Engineer: The target is ribosome-binding factor A from an unclassified Candidatus Omnitrophota organism: MSRLERVAQQLKREISKILLSEVQDPRIGFLTVTNVKVSPDLRVAKVYYTILGDEKLRESTQEGLESATRYIRRLVAHRMKIKFIPEIRFYFDSELTRRLKVDKILDELRDETMEFDKEEDSSEQ

The starting nanobody, numbered sequentially along its chain, is: QVQLVESGGGLVQAGGSLRLSCAASGALSSLSVVTWFRQAPGKEREFVAAVLTKKPVTTYLPSVKGRFTISRDNAKNTVYLQMSSLKPEDTAVYYCGGQDLFNGLRPENYDYWGQGTQVTVSS

Folding the sequences together gives this model.
């Protein structure tokens, strides 16, 4: 396993823990880190995440992550005990979200039960 | 290891209310999330509501939003589901689930399950 891959896996684990336990901003809630990509020079870490929710929740989550980025980076530096920590940038994982949304639509078209006839159960809320 | 025990189910008329309880055998804060699921006969287990144990953050199935409220009492190691404006389609066995480390809201993400409590809503 390369150094780049090892650093990315460590970052994914530590950032996920920090977001769950150490960041109290309520805009950061039910969030899963899906991937971390570290630049070859180890200067930037792109952190990809998903949530289940609408565009308003996505925007709110992104704002919370951006406001917490310096704090998260400081905690990562402390926990990984390295002096040089990549700059952390958060990106919503739109490809995964698009896949999940398409699969849900296909399931709804295939399943014509009364539960899916209720707009609240099948809506994009 | 945490054990979860549900209680508070029963028979209620449409429009009525019930409060479900999910008692944890250990500190609630040892879990990352507690979630109510329900399962009607012949259907798969369905997400209803979740609360993070360390933040006041909740999420709900759209069809119950505004009618159901999930809450927690860390001192009593208990999570509640207050159900109001109940409808016959809410009839199901309600299960409480918990995760050590949050990794999603699908049933396969949960490390601990209670045995369930029956809720029956009559017309």

Analyst: Every structure and binding effect described here is a computational prediction, not a measurement.

Engineer: Trial 1 is F102G, in the binder's CDR3. What does that do?

Analyst: F102 rests against the target's L20, F30 and L31. The glycine variant is a far poorer predicted binder, with no reliable placement on the target. Removing the ring probably leaves a hydrophobic patch uncovered, so the starting design stays.

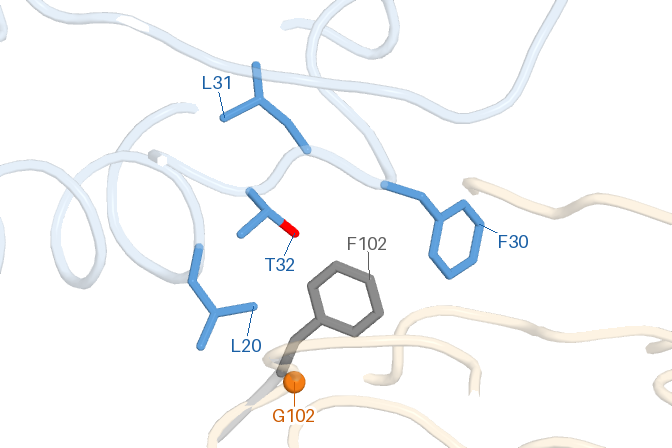
F102G laid onto the earlier pose near target L20, F30, L31 and T32, with the old side chain gray, the new residue orange and the target blue. These views use one predicted model apiece and draw its polar contacts as dashes; a bond that most other predictions lack is treated as absent in the text.

Engineer: Trial 2 combines K55S, V57M and T59I in CDR2. What do those residues touch?

Analyst: K55 hydrogen-bonds to the target backbone at L19, V23 and I28. V57 meets the target's P26, G29 and F30, and T59 also meets F30. This variant scores far below the start and is dropped. Its binding position is uncertain. Serine is likely too short to replace lysine's bonds, but the three mutations can't be judged separately.

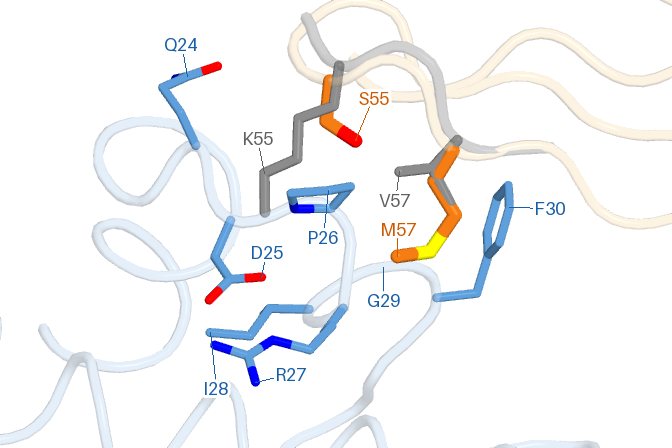
K55S and V57M laid onto the earlier pose, beside the target stretch from Q24 to F30.

Engineer: What about trial 3, with L52I in CDR2 and D100V and R106V in CDR3?

Analyst: The binder's L52 lies against target G29 and F30, while D100 and R106 have no lasting contact. The result is a better predicted binder, and all three mutations carry forward. The binder shifts on the target, and I52 reaches L20 as well. Neither valine makes steady contact. Isoleucine's branching may suit this hydrophobic surface, though this trial alone can't assign the credit.

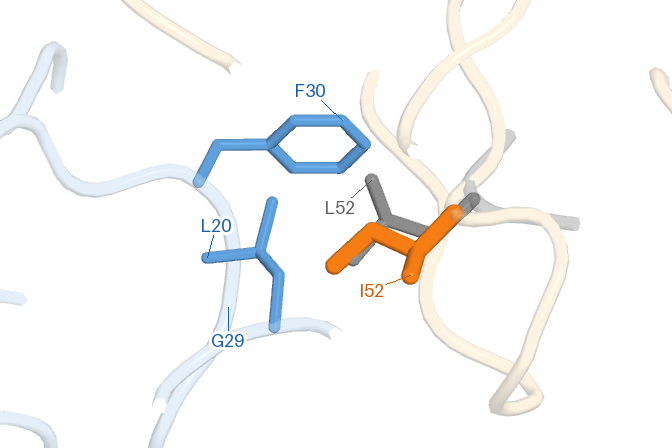
L52I with target L20, G29 and F30.

Engineer: Trial 4 adds V51G, F102W and L105E. How does it compare?

Analyst: V51 only grazes target F30, F102 covers target L20, F30 and L31, and L105 touches target F30 and L52. The set is predicted to be harmless but no help, so it isn't kept. W102 holds target L20 and F30, trades L31 for L52 and hydrogen-bonds to T32. G51 still grazes F30, while E105 loses it and keeps target L52, which the binder's F47 and T59 now also reach. Another aromatic seems tolerable at 102, although gains and losses could be cancelling.

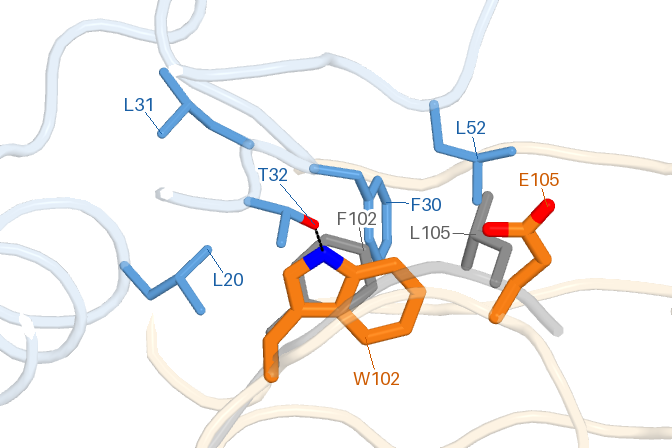
F102W and L105E with target L20, F30, L31, T32 and L52.

Engineer: Trial 5 is the reversion I52L on its own. What happens?

Analyst: The binder's I52 spans target L20, G29 and F30. With leucine, the design is expected to be a weaker binder, so isoleucine stays. Leucine retains G29 and F30 but misses L20. The two side chains are equal in size, which suggests that shape matters in this background.

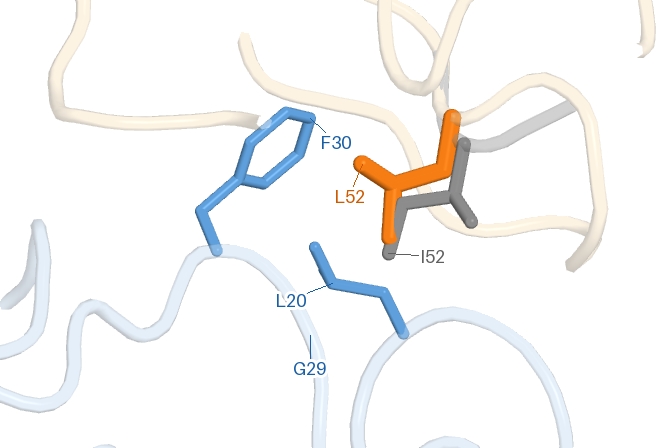
I52L beside target L20, G29 and F30.

Engineer: And V57E, in trial 6?

Analyst: V57 now sits against target P26 and F30. The mutation is predicted to be harmful and is left out. Glutamate touches G29 and F30 but loses P26. The binder's I52 also lets go of target L20, and L105 of F30. A charged group probably fits poorly on this nonpolar surface and unsettles the nearby packing.

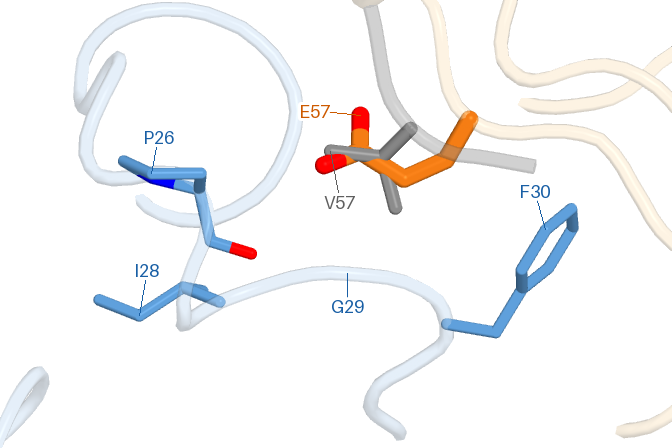
V57E with target P26, I28, G29 and F30.

Engineer: Trial 7 moves to CDR1 with L31V. Is that residue at the interface?

Analyst: The binder's L31 makes no steady contact with the target. The variant scores above the best design so far and replaces it. V31 makes no steady contact either, but its neighbor S32 now meets target L20, while L105 loses target F30. The smaller side chain may let CDR1 settle differently, though the contacts don't establish a cause.

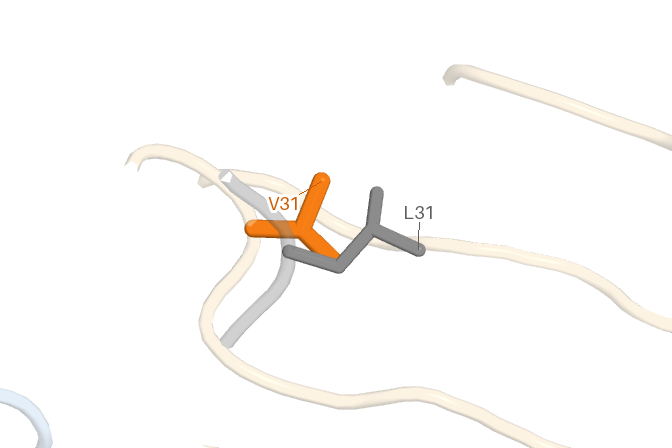
L31V, with no target residue close enough to be drawn.

Engineer: How does F102L fare in trial 8?

Analyst: At this stage F102 touches target L20, F30, L31 and L52. Leucine makes a much poorer predicted binder and is discarded. It keeps those contacts except for L31. The binder's K55 swaps a contact with target L20 for one with Q24, N103 loses target T32, and L105 regains F30. Being hydrophobic is apparently not enough here, and the breadth of an aromatic ring may be needed.

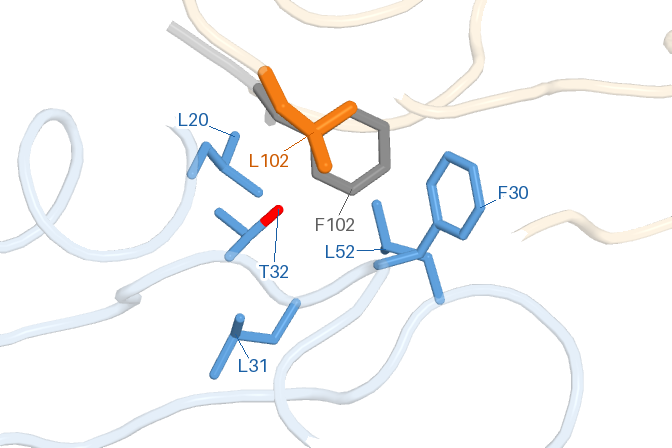
F102L with target L20, F30, L31, T32 and L52.

Engineer: Trial 9 is I52L again, now with V31 in place. What is the outcome?

Analyst: The binder's I52 still contacts target L20, G29 and F30. This time the variant scores about level with the best design so far, which stays. Leucine again misses L20, and K55 loses its contact there too, but the backbone of F102 gains a hydrogen bond to target T32. That bond may compensate, so isoleucine's advantage seems to depend on its surroundings.

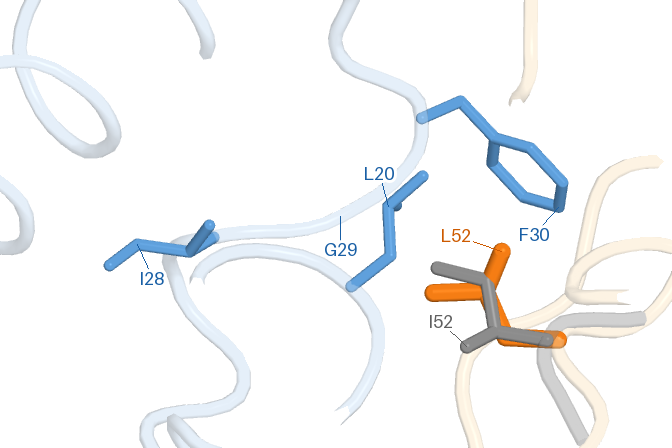
I52L near target L20, I28, G29 and F30.

Engineer: What does F102M do in trial 10?

Analyst: It replaces the ring that lies against target L20, F30, L31 and L52. The variant is expected to be a weaker binder, so phenylalanine remains. Methionine touches only L20 and F30, and the binder's L105 picks up F30. The predicted loss is smaller than with leucine, perhaps because a flexible chain adapts more easily, but neither substitutes for the ring.

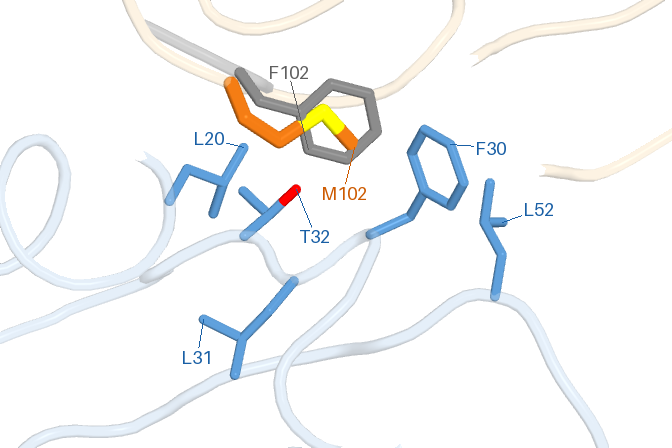
F102M with target L20, F30, L31, T32 and L52.

Engineer: Trial 11 groups I52L and V57S with N109Y in CDR3. What follows?

Analyst: I52 contacts target L20, G29 and F30, V57 contacts P26 and F30, and N109 has no stable partner on the target. Together the mutations are predicted to be harmful, and none is kept. Leucine loses L20, serine loses P26, and Y109 finds no steady contact. The binder's V33 also comes off target F30, and N103 off T32. Since I52L alone is about neutral in this background, the polar serine is a plausible cause, but it isn't isolated.

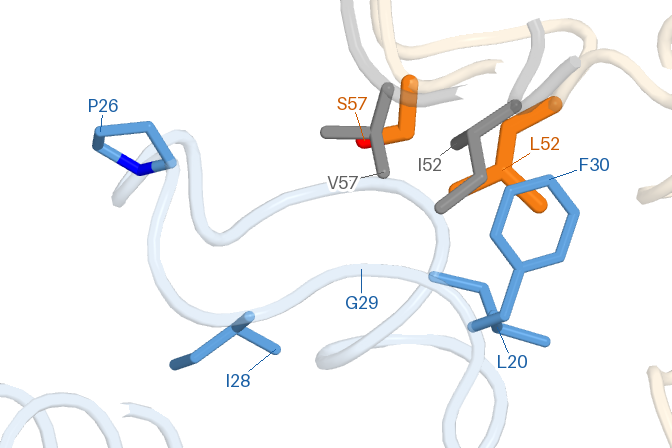
I52L and V57S with target L20, P26, I28, G29 and F30.

Engineer: In trial 12, I52L comes with N103I and N109D. How does that go?

Analyst: I52 has its contacts with target L20, G29 and F30, N103 touches target T32, and N109 touches nothing consistently. This set scores far below the best design so far and is dropped. No dependable bound arrangement emerges, so contacts can't explain the loss. Replacing the polar N103 or adding a charge at 109 might disturb CDR3.

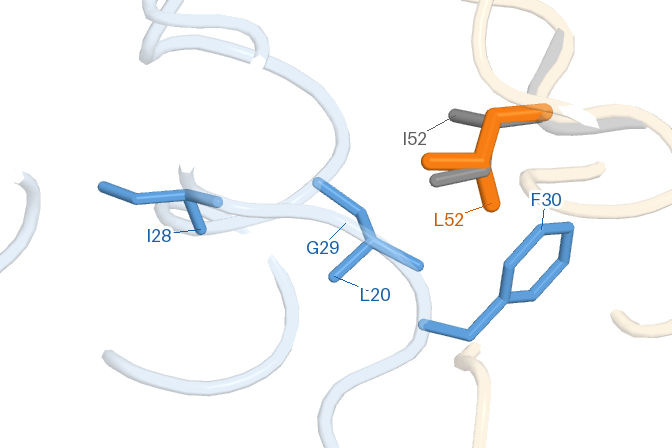
I52L laid onto the earlier pose, near target L20, I28, G29 and F30.

Engineer: Trial 13 changes all three CDRs, with S32I, I52V and G104V. What is predicted?

Analyst: The binder's S32 touches target L20, I52 touches L20, G29 and F30, and G104 just brushes T32. The variant is expected to be a much weaker binder and goes no further. Its position on the target is unresolved. Branched side chains at 32 and 104 could crowd the interface, and valine at 52 offers less surface, but their shares are unknown.

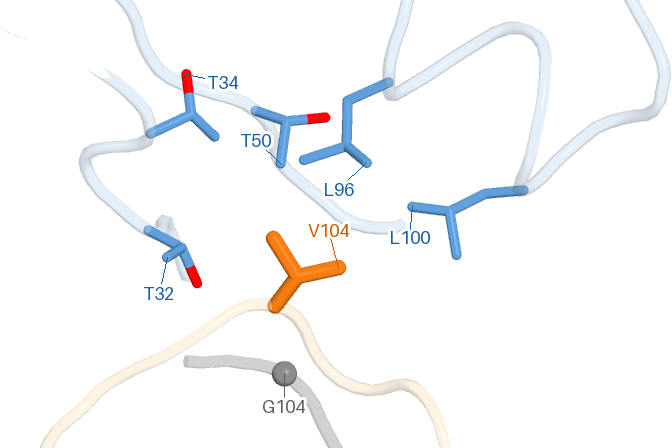
G104V with target T32, T34, T50, L96 and L100.

Engineer: What about A50M, L101Y and F102T in trial 14?

Analyst: A50, in CDR2, sits against target F30. L101 lies on the target's helix at S16 and K17, and F102 covers target L20, F30, L31 and L52. The combination is predicted to be very harmful and is not adopted. It has no convincing bound position. Losing the ring fits the other results at 102, though the bulkier residues at 50 and 101 may contribute.

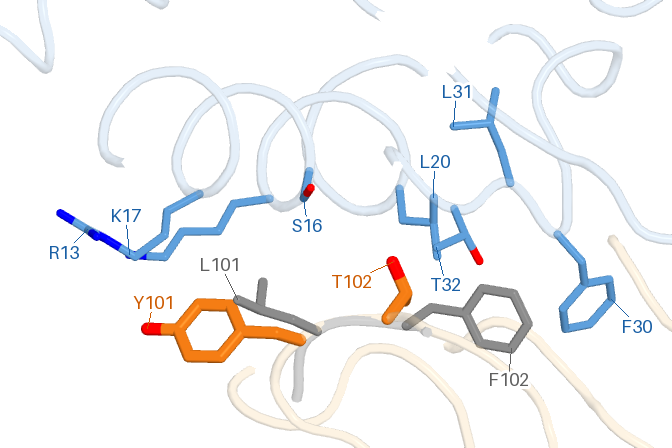
F102T and L101Y laid onto the earlier pose, with target R13, S16, K17, L20, F30, L31 and T32.

Engineer: Trial 15 is T59V alone. Does it make a difference?

Analyst: T59 touches target F30. The swap is predicted to be harmless, with no clear gain, so threonine stays. Valine keeps F30 and adds target L52. The backbone of F102 gains its bond to target T32, while the binder's I52 loses L20. Valine and threonine have similar shapes, so the hydroxyl seems dispensable.

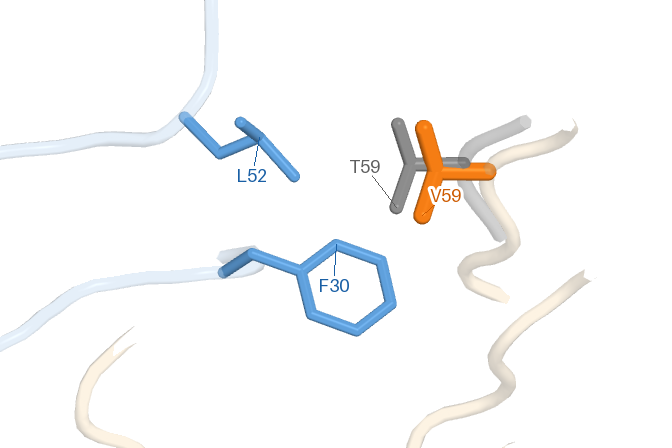
T59V with target F30 and L52.

Engineer: And K55W, in trial 16?

Analyst: K55 hydrogen-bonds to the backbone of target L19, V23 and I28, and leans on L20. With tryptophan the design is a far poorer predicted binder, so lysine is retained. The variant can't be placed reliably. Lysine's slim chain can bring a charged amino group to several backbone carbonyls at once, which probably neither tryptophan nor the earlier serine can imitate.

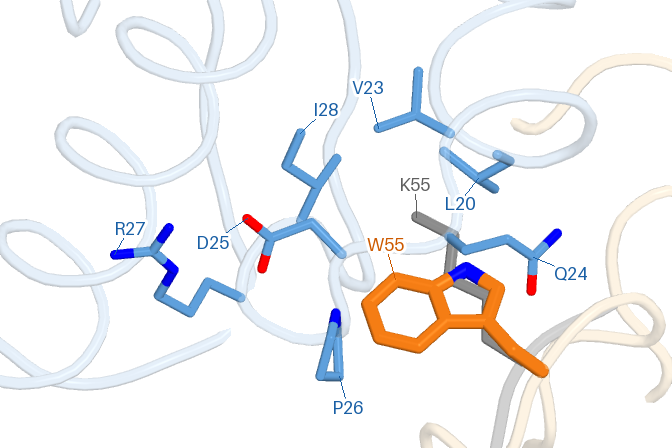
K55W laid onto the earlier pose, with target L20 and the stretch from V23 to I28.

Engineer: Trial 17 is S32G, in CDR1. What does it change?

Analyst: The binder's S32 rests on target L20. The mutation is predicted to be helpful and is kept. Glycine only skims L20, but the neighboring V33 now packs against it. T59 reaches target L52, and the backbone of F102 bonds to target T32, although F102 loses L20 and N103 loses T32. Removing the side chain may give CDR1 the room or flexibility to seat V33.

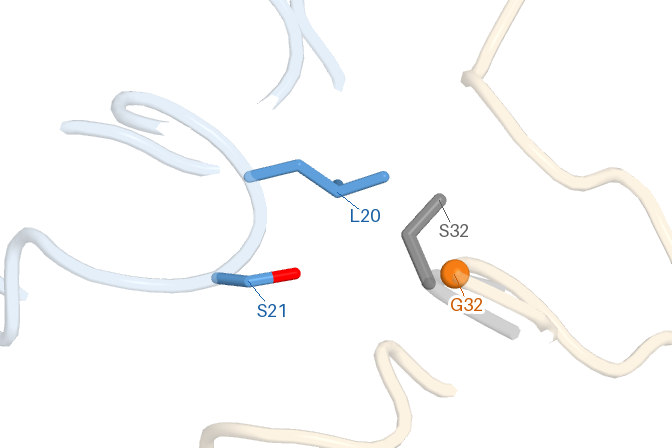
S32G beside target L20 and S21.

Engineer: Which design is best overall?

Analyst: The one from trial 17, carrying L31V, S32G, L52I, D100V and R106V. It scores far above the start, and its interface is predicted with confidence.

Its sequence is: QVQLVESGGGLVQAGGSLRLSCAASGALSSVGVVTWFRQAPGKEREFVAAVITKKPVTTYLPSVKGRFTISRDNAKNTVYLQMSSLKPEDTAVYYCGGQVLFNGLVPENYDYWGQGTQVTVSS

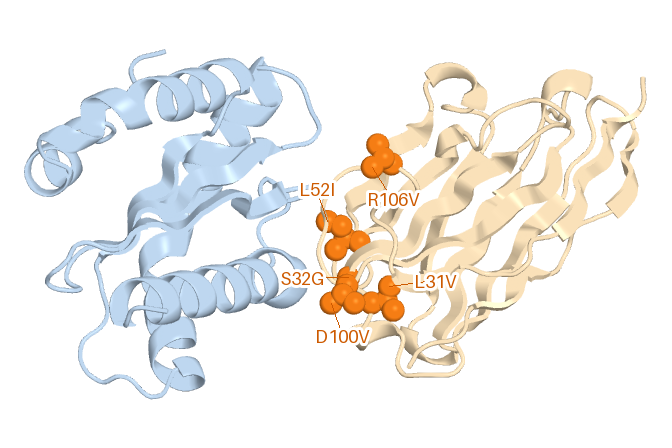
The final complex, with the target pale blue, the binder pale orange and the side chains that differ from the start as orange spheres.

Engineer: So what does this target want from a binder?

Analyst: The predictions favor a largely hydrophobic cradle around target F30, formed by the binder's V33, A50, I52, V57, T59 and F102. V33 and I52 also cover target L20, while T59, F102 and L105 meet target L52. Along the helix, L101 touches target S16 and K17, and K54 touches S21.

They most clearly favor an aromatic ring at binder position 102 and lysine at 55, where it bonds to the backbone of target L19, V23 and I28. Isoleucine at 52 matches or beats leucine, valine suits 57, and 59 accepts threonine or valine. In CDR1, valine at 31 and glycine at 32 are preferred, probably for indirect reasons. The valines at 100 and 106 are never assessed separately.

The predictions argue against small or aliphatic replacements for F102, a bulky ring in place of K55 and a negative charge at 57. More tentatively, because the evidence comes from combined mutations, they disfavor serine at 55 or 57 and added bulk at 32, 50 or 104.